# Tuning a minibinder against Drosophila glutathione S-transferase D1

The target, glutathione S-transferase D1 from Drosophila melanogaster: MVDFYYLPGSSPCRSVIMTAKAVGVELNKKLLNLQAGEHLKPEFLKINPQHTIPTLVDNGFALWESRAIQVYLVEKYGKTDSLYPKCPKKRAVINQRLYFDMGTLYQSFANYYYPQVFAKAPADPEAFKKIEAAFEFLNTFLEGQDYAAGDSLTVADIALVATVSTFEVAKFEISKYANVNRWYENAKKVTPGWEENWAGCLEFKKYFE

The starting binder, 63 residues with three helices: MSARERFLILLYFFGDAWIEQLLEMLARNADRGGGEDAERVRQELSDFQSYFRELTEEVRRRQ

This is the structural model for those sequences.
């Protein structure tokens, strides 16, 4: 049984859910209410001392960091390696894009939007410039290719789709970036679990209202 | 959403290293809310400071 501690609005959680659907793994979803501090209770800290979601427990094996969980699910449960190919150069580019998502694109969303939404802070124009720079980089990476890491869908696209859909909910103007917009509109059609991802986005959207 | 709930969400996204900045941010914006709302938020932040001390002690006991 694959236990999955999560919150449906969380972008990293949605990325894992889409990856699980793509490889055909059923997750035993365990909602973890961050607003009630459930991630900080002793029983959860024993599983994940960093107290983050998503956290996966697969037959006693605990793992967190959504992008690591994605790779784990493909390697352990995938019927093919298409989402994370064994070729070293293809893997390197996929990993490069996963780190870009974590440290640049998703981070830029958090740095700009979360203080405004959860602390009622004023908008930070310098943090917004980081979002624009991140989208320019993603737009460049997609020049002349259909997917984030090459010519086929990988875990990198799934992670980036979750992140970009979070920006869509915040009403960021994605269409300003032609290659990103083209890629994202196609990703909505081909990414397994898109419907559940979007339902989670609508839950997340409530924080903006 | 209460100040405690907002703080827990912010703590999740920014981690322990930002605790003081998060608390200051919430307090500053509570003052801009004015009146009864500001006092209620200040009380919630005071309660949360106590909760945060308890959490920190619990984490240290596990080491």

The site includes a stretch of the target from L34 to I53 and a largely hydrophobic helix from Y106 to A119, followed by a short loop. Below, target residues are labelled as such, and all others belong to the binder. Every structure and outcome here is computed, and none comes from an experiment.

## Binder helices 1 and 2

Here is the call for F13M + M25I: predicted binding is flat. Both changes trade one hydrophobic side chain for another. Neither this mutant nor the start can be placed reliably on the target, so there are no contacts to interpret, and the start is kept.

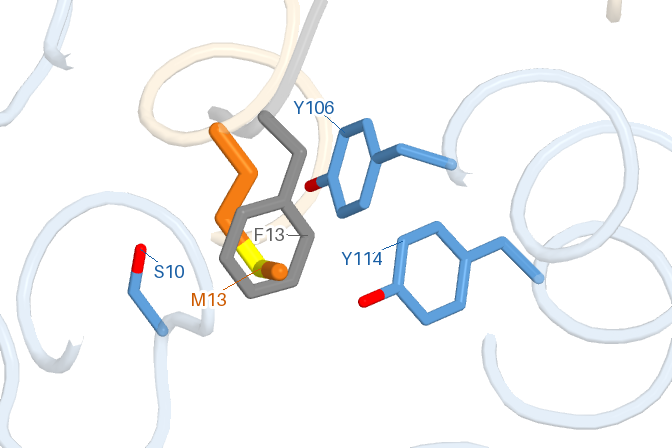
F13M near target S10, Y106 and Y114, with the old binder laid onto the new pose, the old side chain gray, the new one orange and target residues blue. Only one of the repeated predictions is pictured each time, with dashes for its possible hydrogen bonds; the text goes by what most predictions agree on, which may be fewer bonds.

Following E5V + D16Y, the binder is expected to hold the target less tightly. Two acidic side chains give way to more hydrophobic ones, but the placement is still too uncertain to say why that hurts. Both changes are dropped.

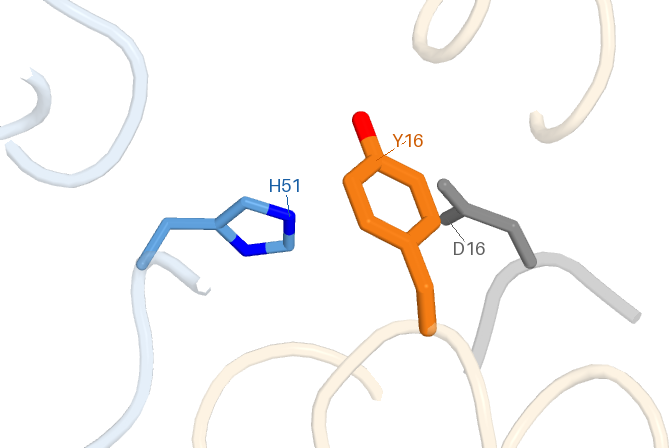
D16Y beside target H51.

## Around target H51 and I53, and across to Y114

Probably, Y12G + R62N leaves the binder gripping far more tightly, going by the prediction. There is now a well-defined complex. G12 makes a backbone-to-backbone hydrogen bond with target I53, while N62, in helix 3, bonds to the backbone of target L40 and rests against target P42.

Glycine has no side chain, so removing the tyrosine ring may let the two backbones meet. Since the changes come together, neither can take sole credit. This mutant becomes the best design so far.

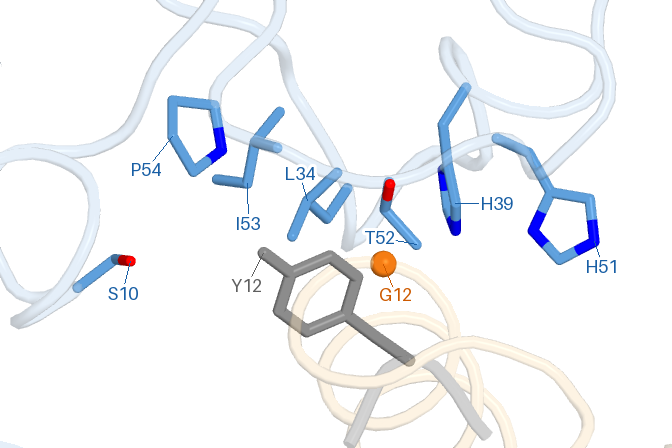
Y12G among target L34, H39, H51, T52 and I53.

I'd call F14M + D16P neutral for predicted binding. M14 covers the same patch as the phenylalanine, target Y106, A110 and Y114. In helix 2, P16 replaces a hydrogen bond to target H51 with simple packing. Both positions keep their partners, which may explain the tie. The pair is not kept.

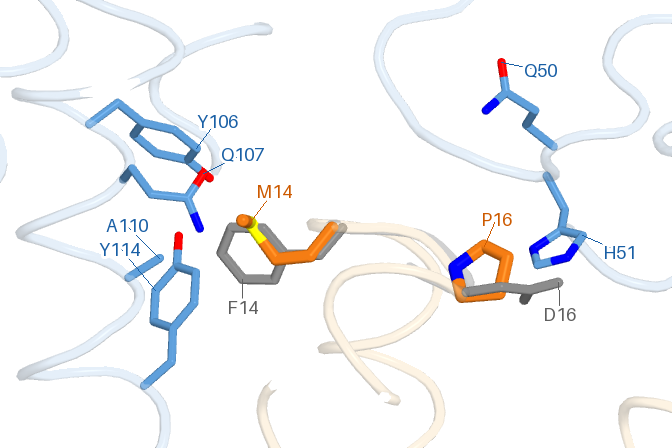
F14M and D16P with target H51, Y106, A110 and Y114.

Relative to the best design so far, L55Q + Q63L is predicted to bind about the same. Q55 lies against target L40 as the leucine does, and the terminal residue moves from target L45 to target P49. Contacts elsewhere come and go, apparently without net benefit, so neither change carries forward.

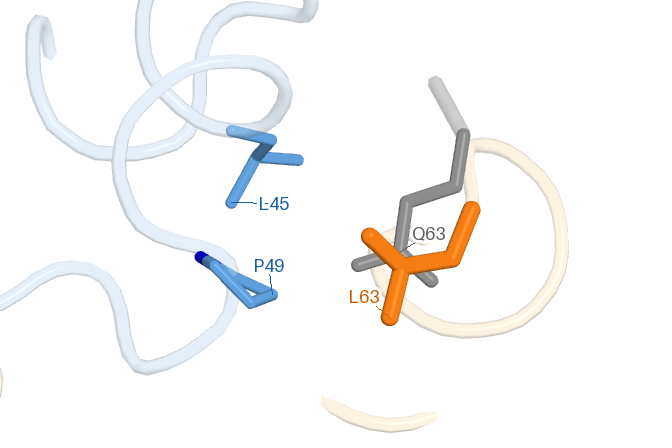
Q63L near target L45 and P49.

Here is the call for F14Q + D16P: modelled binding is level again. Q14 loses target A110 but still touches target Y106 and Y114, adding a hydrogen bond to the former. P16 again leans on target H51. Position 14 seems to tolerate a polar side chain, perhaps because the new bond offsets the lost packing. The best design so far stands.

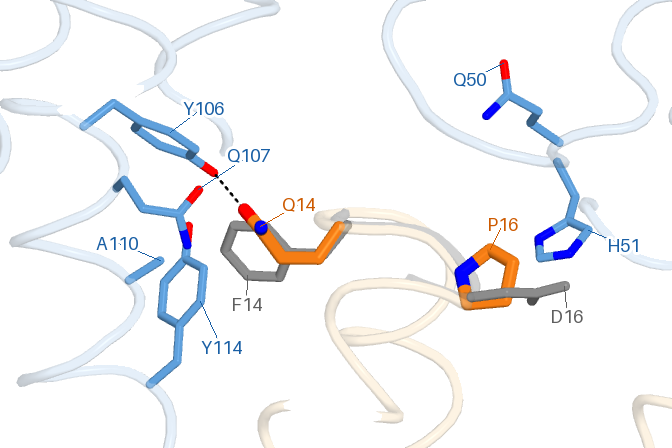
F14Q and D16P with target H51, Y106, A110 and Y114.

## Helix 1 against target F118

Following R6W + M25T, the binder is predicted to bind less tightly. R6 lies against target F118 and hydrogen bonds to its backbone. Tryptophan keeps the packing and reaches target Y207, but gives up that bond. Meanwhile, M25 only grazes target N111 and P115, and T25 makes no lasting contact.

The missing bond is a plausible cause, although M1, E5 and I9 also lose contacts. The mutant is set aside.

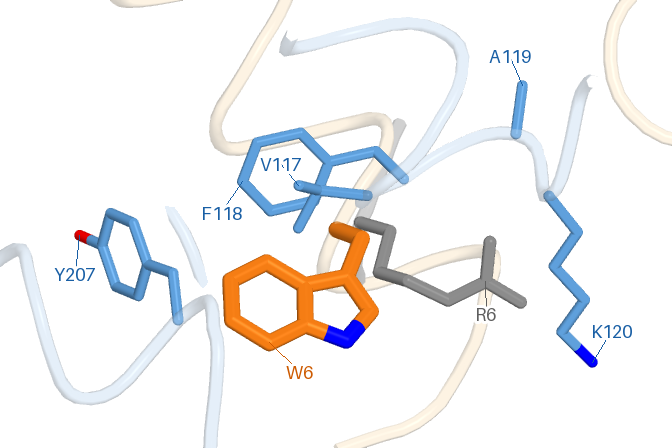
R6W with target F118, K120 and Y207.

Probably, L10M + M25S leaves computed binding just as tight. L10 touches target Y114 and F118, and methionine keeps only the latter. S25 has no steady partner, while Q21 picks up a hydrogen bond to target N111. Losing the light touch of M25 seems cheap here, which casts more suspicion on R6W in the previous mutant. Neither change is kept.

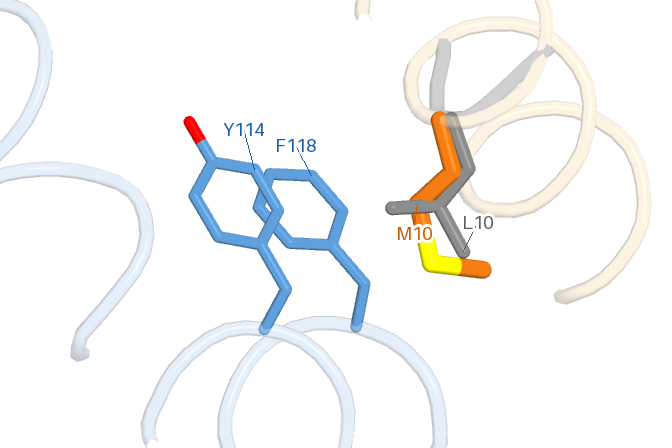
L10M against target Y114 and F118.

I'd call L10F + N62Y a heavy loser for predicted binding. F10 still meets target Y114 and F118, but nearby F13 loses target Y114 and Y207 and gains target F118. Y62 rests on target P42 and L45 without the asparagine's bond to the backbone of target L40.

Crowding along helix 1, the missing bond, or both could be responsible. L10 and N62 stay.

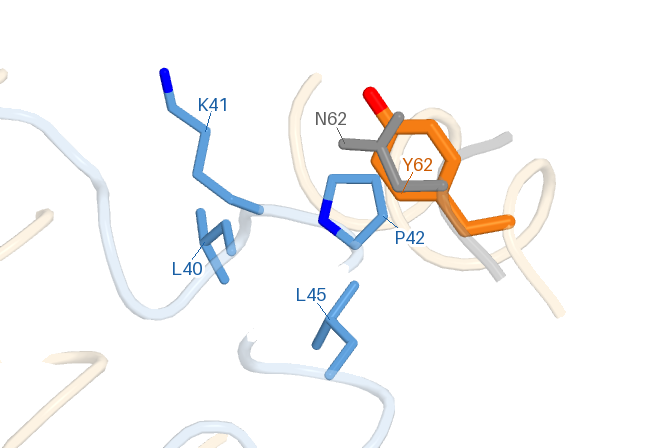
N62Y beside target L40, K41, P42 and L45.

## From target Y106 to the loop at P122

Relative to the best design so far, F14M + G33S is predicted to bind better. M14 again matches the phenylalanine's contacts with target Y106, A110 and Y114. In a binder loop, S33 brushes target P122, where glycine has no steady contact. N29 also gains packing on that proline, and I9 on target Y207.

F14M gives only a tie when paired with D16P, so either the serine helps or D16P masks a benefit of the methionine. The contacts don't settle which. Both changes carry forward.

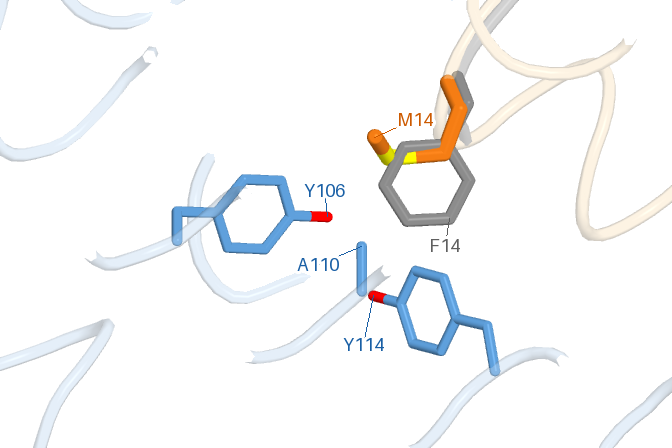
F14M against target Y106, A110 and Y114.

Here is the call for N29A + L55A: predicted binding is slightly up. A29 gives up a hydrogen bond to the backbone of target P122 and now only skims that residue. A55 likewise hardly reaches target L40, but E58 settles against it and forms a salt bridge with target K41.

Alanine favors helices, and both positions are helical. That, or extra room for E58, could explain a small gain despite less direct contact. This is now the best design so far.

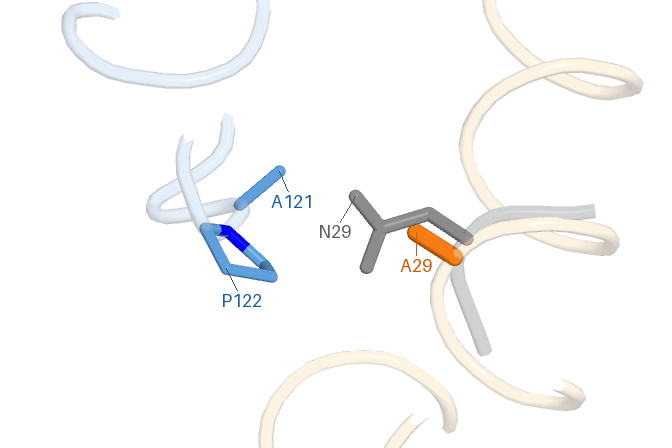
N29A near target A121 and P122.

## The binder's N-terminal end and helix 3

Following R6Q + I9H, the binder is expected to hold on slightly less tightly. Q6 still touches target F118 but lacks the backbone bond. H9 keeps target F118 and Y207, adds a hydrogen bond to the latter, and loses target Q35. Removing a positive charge near target K120 might ease repulsion, yet the pair brings no net gain and is dropped.

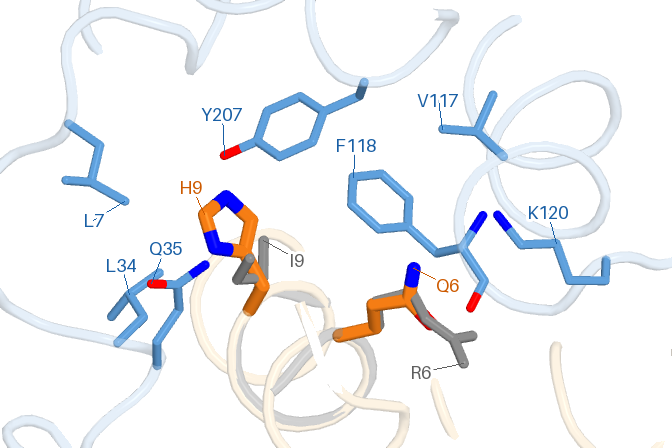
R6Q and I9H with target Q35, F118, K120 and Y207.

Probably, M1Q + N62Q leaves modelled affinity where it is. Q1 hydrogen bonds to target Q35, replacing the methionine's packing on target Q35 and Y207. Q62 preserves the bond to the backbone of target L40 and touches target P42 and L45, which suggests that either amide suits this spot. The best design so far is unchanged.

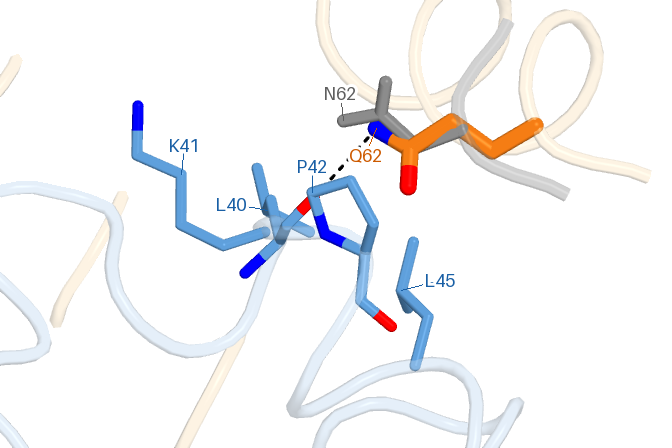
N62Q beside target L40, K41, P42 and L45.

Relative to the best design so far, R6E + A55Y is predicted to bind worse. E6 forms a salt bridge with target K120, but its carboxylate cannot donate a hydrogen bond to the backbone of target F118. Y55 covers target L40 and bonds to target H51, while E58 loses both its packing and its salt bridge. The new contacts apparently fail to repay those losses, and the mutant is not kept.

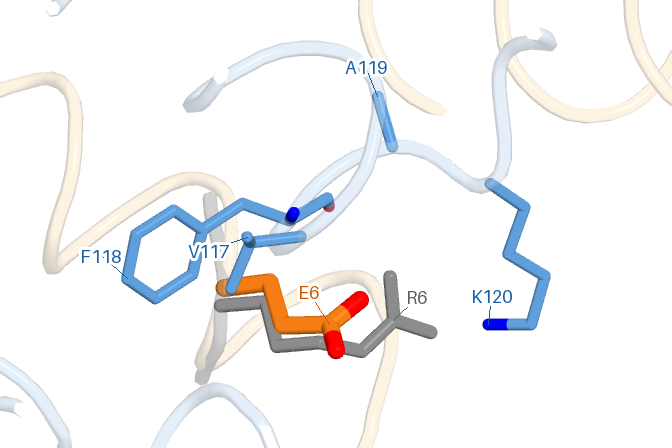
R6E with target V117, F118, A119 and K120.

## The whole interface

The best design overall carries Y12G + F14M + N29A + G33S + L55A + R62N and is predicted to bind far better than the start: MSARERFLILLGFMGDAWIEQLLEMLARAADRSGGEDAERVRQELSDFQSYFREATEEVRRNQ

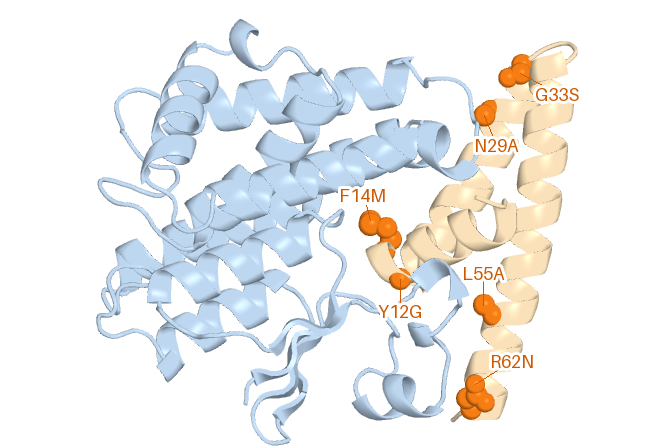
The final complex, with the target pale blue, the binder pale orange and side chains that differ from the start shown as orange spheres.

The predictions favor glycine at position 12, close to the backbone of target I53, together with an amide at 62 that bonds to the backbone of target L40. They also favor arginine at 6, bonded to the backbone of target F118 despite the like charge of target K120. Every replacement tried there loses that bond and fares worse, though always alongside a second change.

Around these anchors, the modelled interface is mostly hydrophobic. I9, L10, F13, M14 and W18 cover the patch around target Y114 and F118, while L11 meets target L40 and H51. Position 14 accepts phenylalanine, methionine or glutamine, and alanine is enough at 29 and 55.

The predictions argue against trading bonds to the target's backbone for extra packing or a salt bridge. They also suggest caution with new aromatic rings at 6, 10, 55 and 62, each of which appears only in a mutant with weaker predicted binding.